# Side chain choices in a nanobody against a phage tail assembly protein

The target is a phage tail assembly protein from Desulfovibrio, or possibly one domain of it.

Target sequence: MKGPKTATIKLDYPVQLADRELTEVTMHRPSMGEIIDNPVRDALDMAGELKLYAALCELPEEDLRRLDSEDYARVQQQYLTFRGVTPDKRNTASGVAAE

Starting nanobody: QWQLVESGGGLVQAGGSLRLSCTASGRTLSKFVTGWYRQTAGNEREWVAYIYPFGATDYADSVKGRFTISRDNAKNTVYLQMNSLKPEDTAVYYCAARGSPIEGGIFVPEDASWGQGTPVTVSS

Here is the predicted structure of the unmutated complex.
Amino acid sequence: MKGPKTATIKLDYPVQLADRELTEVTMHRPSMGEIIDNPVRDALDMAGELKLYAALCELPEEDLRRLDSEDYARVQQQYLTFRGVTPDKRNTASGVAAE
Amino acid sequence: QWQLVESGGGLVQAGGSLRLSCTASGRTLSKFVTGWYRQTAGNEREWVAYIYPFGATDYADSVKGRFTISRDNAKNTVYLQMNSLKPEDTAVYYCAARGSPIEGGIFVPEDASWGQGTPVTVSS
């Protein structure tokens, strides 16, 4: 067995909901059924992504819409981790123009 | 409002290399997904590579091992290093980035922002 079935993302910017403060989001590992039922066209499809993450985090989409953009990016990173997508730590291509 | 400017395209012989650049103004690329697409005449645009906010990358199978996407946050620029180029890589290459609402507010998903495209021709 690989990693855990769930992961918790602590929010840097908690969200005030109607009757509670959201301070963390817990995402479960995606099943193929969840991916098929919540299709994401490509990595630029934010609307599809939001629907999928809402299912995986067991939260309404409107709650995820309230996340700060950096906290949303942390949620996305957790999904990518579950899918086995790791950061590319390049040591060749320069991000700096010649000079 | 995003403005994306691609550069670095041109004519190159098979086996050669090119580096494409995509520079943004108006928003910080490192907070959003940025990617490259390409399109040949008469075909749909196809995905090439993505870079995500925390540095995760993903590549189409046809370019894995030959192309590398990277980001220079200081220059607000994403690069596509294309090595071992083949005639099949001939296309117009487009940079695309996610649109998003005002920082710190309730965001509403937007359509992706696209550059004008930079043509790449790989001769045999």
């Amino acid at each position: 067995m690989k990693g855990p079935k769930t992961a918790t993302i602590k929010l840097d910017y908690p969200v005030q909901l109607a009757d509670r403060e959201l301070t963390e989001v817990t995402m479960h590992r995606p099943s193929m059924g969840e991916i098929i039922d919540n299709p994401v066209r490509d990595a630029l499809d934010m609307a599809g992504e939001l629907k999928l993450y809402a299912a995986l985090c067991e939260l309404p989409e409107e709650d995820l819409r309230r996340l700060d953009s950096e906290d949303y990016a942390r949620v996305q990173q957790q999904y990518l981790t579950f899918r086995g997508v790791t950061p590319d730590k390049r040591n060749t291509a320069s991000g700096v123009a010649a000079e | 409002q995003w403005q994306l400017v691609e550069s670095g395209g041109g004519l190159v012989q098979a086996g050669g290399s090119l580096r494409l650049s995509c520079t943004a103004s108006g928003r910080t690329l490192s907070k959003f997904v940025t990617g490259w697409y390409r399109q040949t005449a008469g075909n749909e645009r196809e995905w090439v590579a993505y870079i995500y906010p925390f540095g995760a990358t993903d590549y189409a199978d046809s370019v894995k091992g030959r192309f590398t996407i990277s980001r220079d946050n200081a220059k607000n620029t994403v690069y596509l290093q294309m090595n071992s180029l083949k005639p099949e890589d001939t296309a117009v290459y487009y940079c695309a980035a996610r649109g998003s609402p005002i920082e710190g507010g309730i965001f509403v998903p937007e359509d992706a922002s696209w550059g004008q495209g930079t043509p790449v021709t790989v001769s045999s």

Residues are numbered sequentially along each chain, without an antibody numbering scheme. All structures and binding effects here are computed rather than measured, and they may be mistaken.

In the starting design, the binder's CDR2 lies against a helical stretch of the target. Binder Tyr52 meets target Gln76 and Leu80, along with Ala43 from a loop, while binder Pro53 and Phe54 gather around target Ala73. In CDR3, binder Arg98 forms a salt bridge with target Glu49, and binder Ile106 and Phe107 rest against target Arg65. The framework also takes part, with its Tyr37 hydrogen bonding to target Asp42 and touching target Leu44.

Each variant adds one mutation to the best binder so far, called the incumbent.

Variant 1. The takeaway for F107I is that predicted binding deteriorates sharply. In CDR3, Phe107 contacts target Met46, Arg65 and Tyr72, and its backbone hydrogen bonds to that of Arg65. With the smaller, branched isoleucine, this design has no reliable placement on the target, so there are no new contacts to explain the loss. The starting design remains the incumbent.

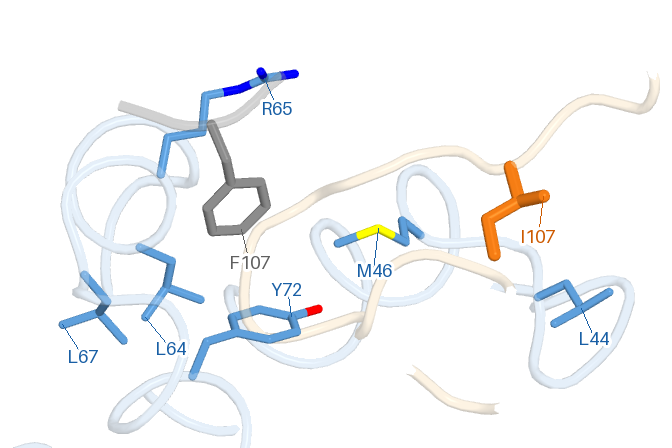
F107I laid onto the earlier design's pose, with the old side chain gray, the new one orange, and target residues including Met46, Arg65 and Tyr72 blue. These views use one predicted model apiece and draw its polar contacts as dashes; the discussion ignores those that don't recur across predictions.

Variant 2. The predicted outcome for F54L, compared with the incumbent, is a large gain in binding. Leucine keeps this CDR2 position against target Ala73, Arg74 and Gln77, and the binder's pose shifts. A smaller nonpolar side chain may let the loop settle more comfortably against the helix than a rigid ring does. F54L is carried forward.

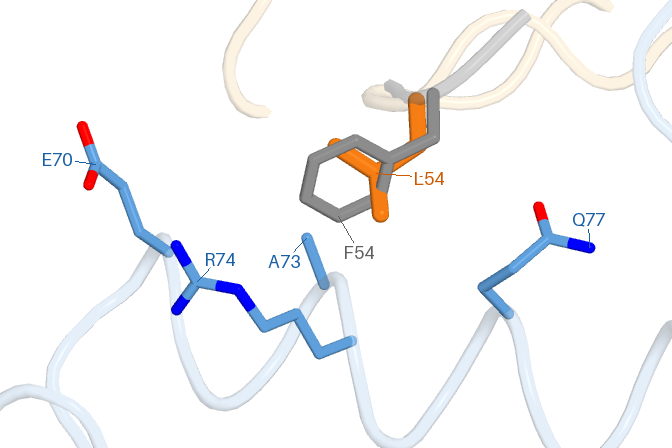
F54L beside target Glu70, Ala73, Arg74 and Gln77.

Variant 3. Next is A56F, and the computed verdict is a loss. Ala56 in CDR2 only grazes target Gln77, Leu80, Val85, Thr86 and Pro87, whereas phenylalanine presses against them all. More contact need not mean a better fit, and the ring may crowd this junction of helix and loop. Alanine stays.

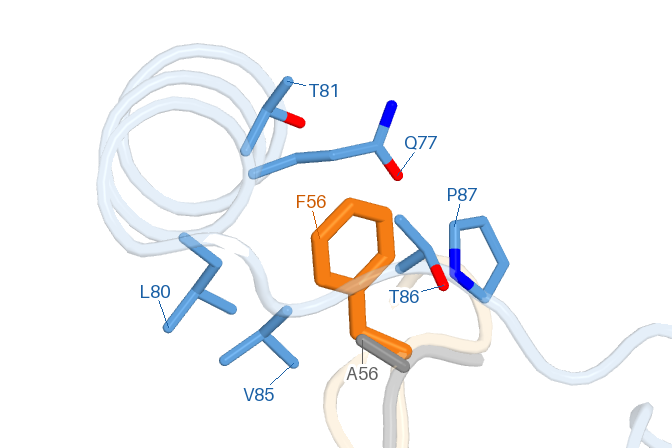
A56F among target Gln77, Leu80, Val85, Thr86 and Pro87.

Variant 4. The G55A variant is predicted to bind about as well as the incumbent. Gly55 in CDR2 brushes target Pro87, Asp88, Asn91 and Thr92, while alanine retains only a light touch on Pro87. The loop seems to tolerate an added methyl group without profiting from it, and glycine is kept.

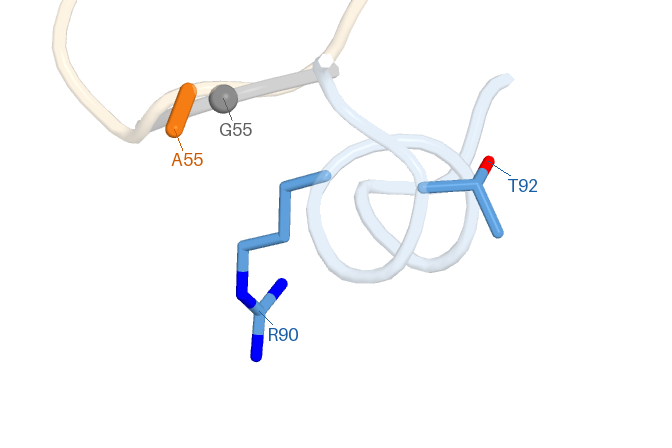
G55A with target Arg90 and Thr92.

Variant 5. For T28Y, the takeaway is that modelled binding holds steady. Neither threonine nor tyrosine makes lasting contact with the target from this CDR1 position, so the larger side chain presumably has nothing to grip. The incumbent is unchanged.

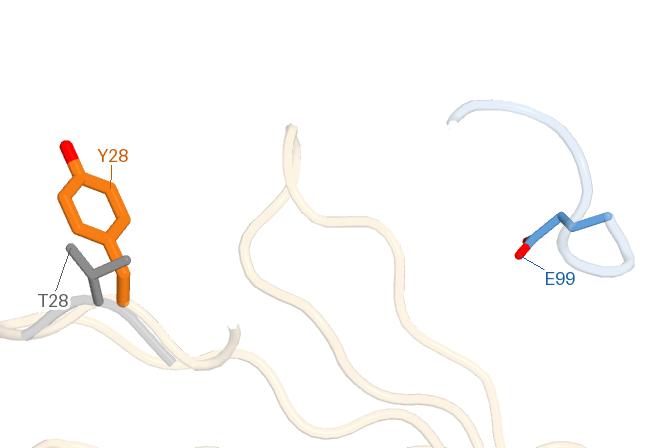
T28Y with target Glu99.

Variant 6. Set against the incumbent, R98L brings a large predicted loss. Arg98 in CDR3 lays its side chain along target Leu44 and Met46 and pairs its positive tip with target Glu49. Leucine is nonpolar and cannot form that salt bridge, which may be why the variant finds no dependable pose. Arginine stays.

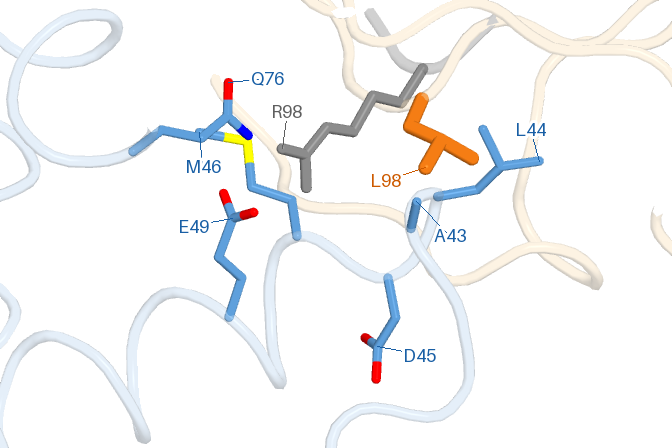
R98L laid onto the earlier design's pose, near target Leu44, Met46 and Glu49.

Variant 7. On F107Y, the computed verdict is neutral. Like the incumbent's phenylalanine, tyrosine sits against target Met46, Arg65, Ser69 and Tyr72. The hydrogen bond between the binder's backbone and that of target Arg65 survives, though a further bond to that arginine drops away. The site appears to accept the hydroxyl without rewarding it, and the mutation is set aside.

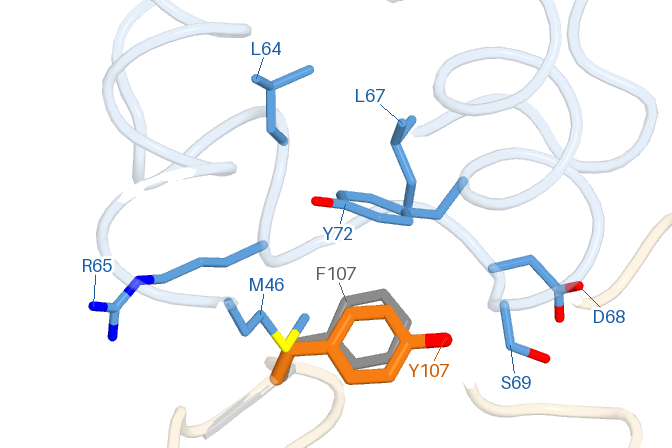
F107Y beside target Met46, Arg65, Ser69 and Tyr72.

Variant 8. The Y52F variant is expected to bind the target about equally well. Phenylalanine preserves the CDR2 contacts with target Ala43, Gln76 and Leu80, and the backbone of binder Gly55 gains a hydrogen bond to target Asn91. The tyrosine hydroxyl thus looks dispensable, but with no clear gain the incumbent stands.

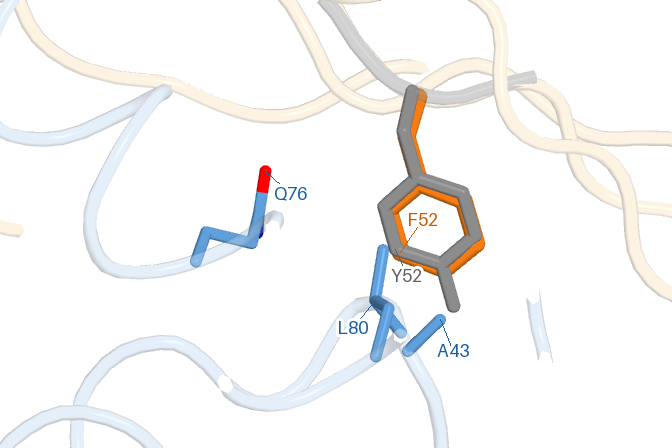
Y52F with target Ala43, Gln76 and Leu80.

Variant 9. The upshot of I106Y is that predicted binding stays about level. Both side chains lean from CDR3 onto target Arg65 and Arg66. Long arginine side chains can support either an aliphatic group or a ring, which may explain the indifference. Isoleucine is retained.

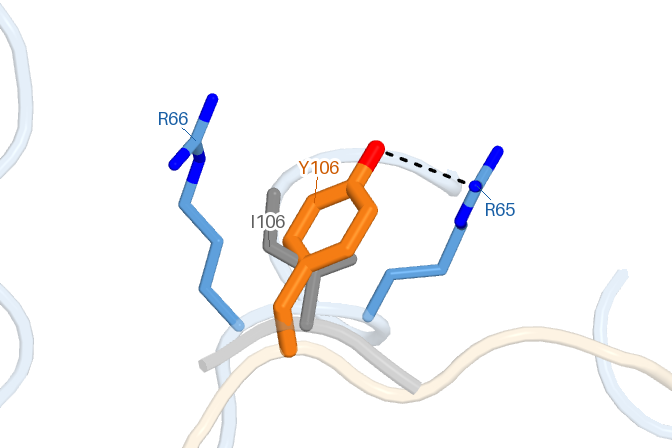
I106Y beside target Arg65 and Arg66.

Variant 10. With the incumbent as the reference, the computed binding outcome for D58E is a gain. Asp58 in CDR2 touches target Val85, and glutamate keeps that contact while adding a salt bridge to target Arg83. The charge is the same, so the likely benefit is the extra methylene, which brings the carboxylate within reach of its partner. D58E joins F54L in the incumbent.

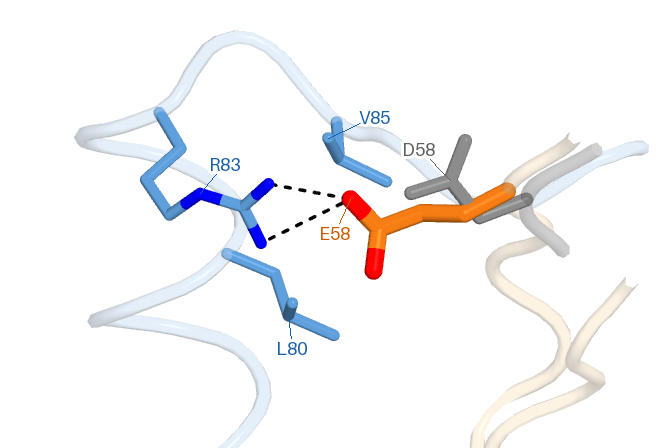
D58E with target Leu80, Arg83 and Val85.

Variant 11. Y52M comes next, and the predicted verdict is a heavy loss. Tyrosine's ring sits against target Ala43, Gln76 and Leu80, but the methionine variant cannot be placed with confidence. Since phenylalanine is tolerated, this patch probably needs a flat, rigid ring that a flexible nonpolar chain cannot imitate. Tyrosine stays.

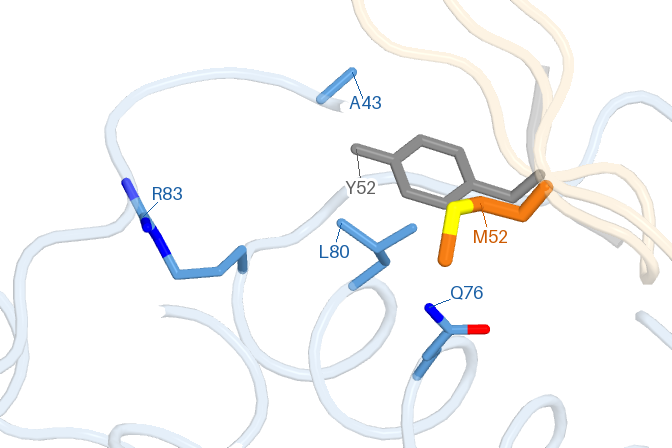
Y52M with target Ala43, Gln76, Leu80 and Arg83.

Variant 12. The R98G variant is predicted to bind far worse than the incumbent. The salt bridge to target Glu49 and the packing against target Leu44 and Met46 disappear, and the binder adopts a different pose in which glycine makes no consistent contact. Together with the leucine result, this suggests that the site depends on arginine's reach and charge. The mutation is dropped.

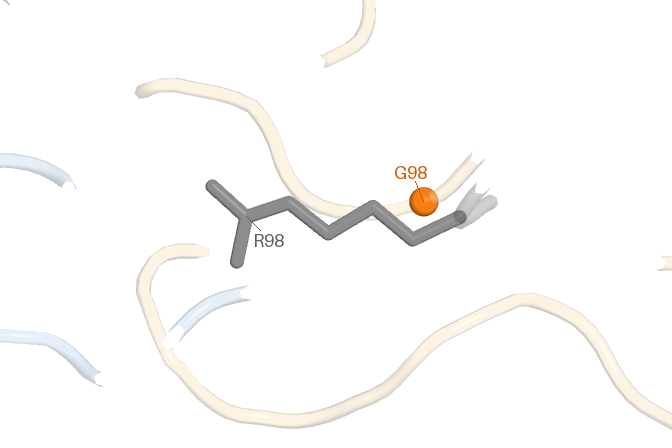
R98G with the old binder laid onto the new pose, and no target residue near enough to draw.

Variant 13. The takeaway for Y52S is that computed binding deteriorates severely. Small, polar serine is unlikely to cover target Ala43, Gln76 and Leu80 as tyrosine does, and no trustworthy pose emerges. This supports the inference that the ring matters, and the incumbent keeps it.

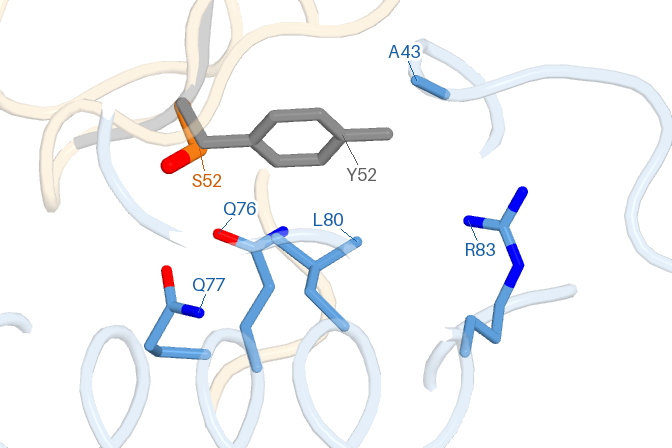
Y52S laid onto the earlier design's pose, near target Ala43, Gln76 and Leu80.

Variant 14. The predicted outcome for F107I, made this time in the incumbent carrying F54L and D58E, is a gain. Isoleucine retains phenylalanine's contacts with target Met46, Arg65 and Tyr72, including the backbone hydrogen bonding to Arg65, so the contacts do not explain the improvement. The same mutation fares very poorly in the starting design. Perhaps the altered CDR2 steadies the binder enough to accommodate it, although neither CDR2 mutation can be singled out. F107I is carried forward.

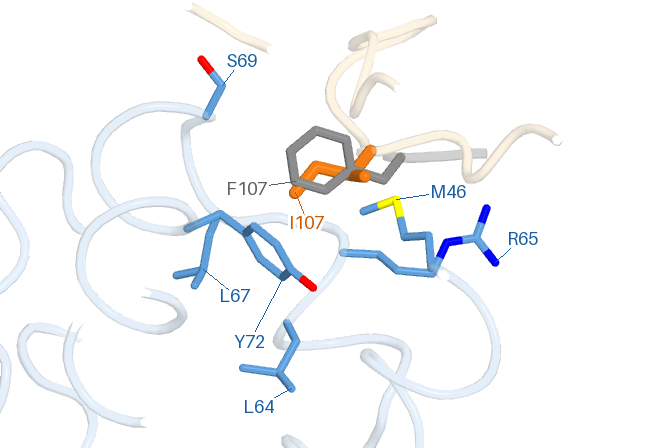
F107I among target Met46, Leu64, Arg65, Leu67 and Tyr72.

Variant 15. For A112P, the modelled verdict is neutral. Alanine and proline both touch target Leu44 from the end of CDR3. Proline restricts the backbone, apparently with little cost or benefit here, and alanine is kept.

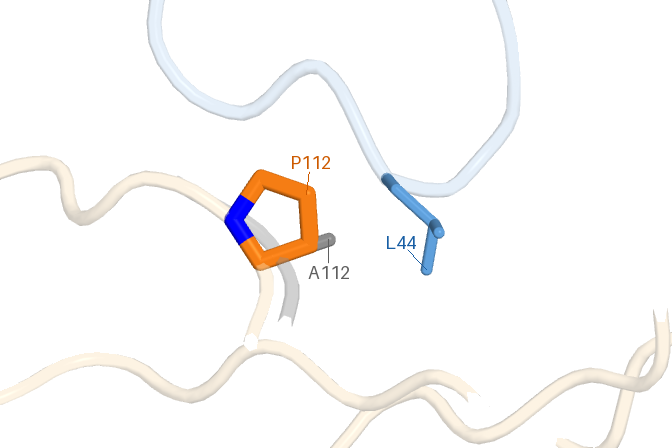
A112P beside target Leu44.

Variant 16. The A56N variant is expected to bind far worse than the incumbent. Alanine skims target Gln77, Leu80 and the loop from Val85 to Asp88, while the asparagine variant has no convincing placement. As with phenylalanine, space may be short, and a polar amide could also be costly to bury beside nonpolar residues. Alanine stays.

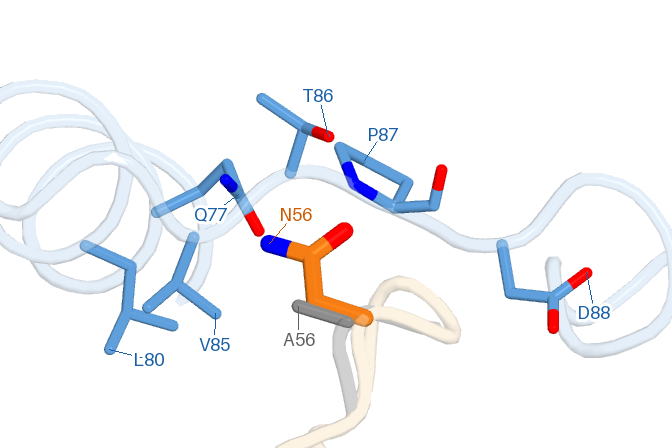
A56N laid onto the earlier design's pose, near target Gln77, Leu80, Val85 and Pro87.

The best design overall carries F54L, D58E and F107I. It is predicted to bind far better than the start, and its interface is modelled with confidence.

Final nanobody: QWQLVESGGGLVQAGGSLRLSCTASGRTLSKFVTGWYRQTAGNEREWVAYIYPLGATEYADSVKGRFTISRDNAKNTVYLQMNSLKPEDTAVYYCAARGSPIEGGIIVPEDASWGQGTPVTVSS

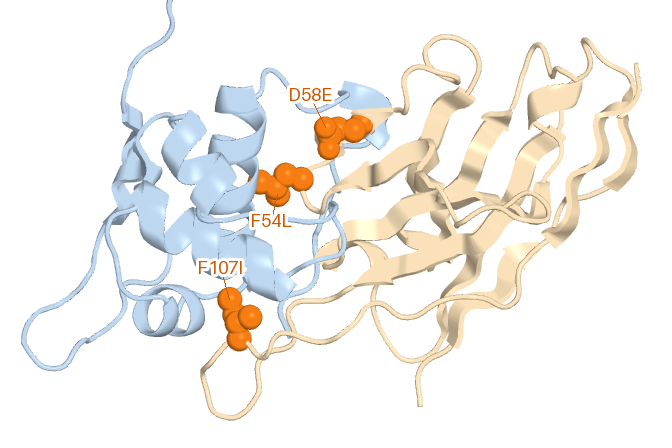
The whole final complex, with the target pale blue, the binder pale orange, and the side chains that differ from the start as orange spheres.

Against this target, the predictions favor a binder anchored by an aromatic ring at position 52, either tyrosine or phenylalanine, and an arginine at 98 that crosses target Leu44 and Met46 to reach Glu49. They prefer leucine to phenylalanine at binder position 54, against the helix around target Ala73, and glutamate to aspartate at 58, where it can reach target Arg83. With those in place, isoleucine is the favored side chain at binder position 107, beside target Met46, Arg65 and Tyr72, though that preference depends on the rest of the design.

The mutations tried at binder positions 28, 55, 106 and 112 make little predicted difference. The changes the predictions argue against are removing the ring at 52, giving up the long, positive side chain at 98, and replacing the small alanine at 56 with a bulky or polar residue.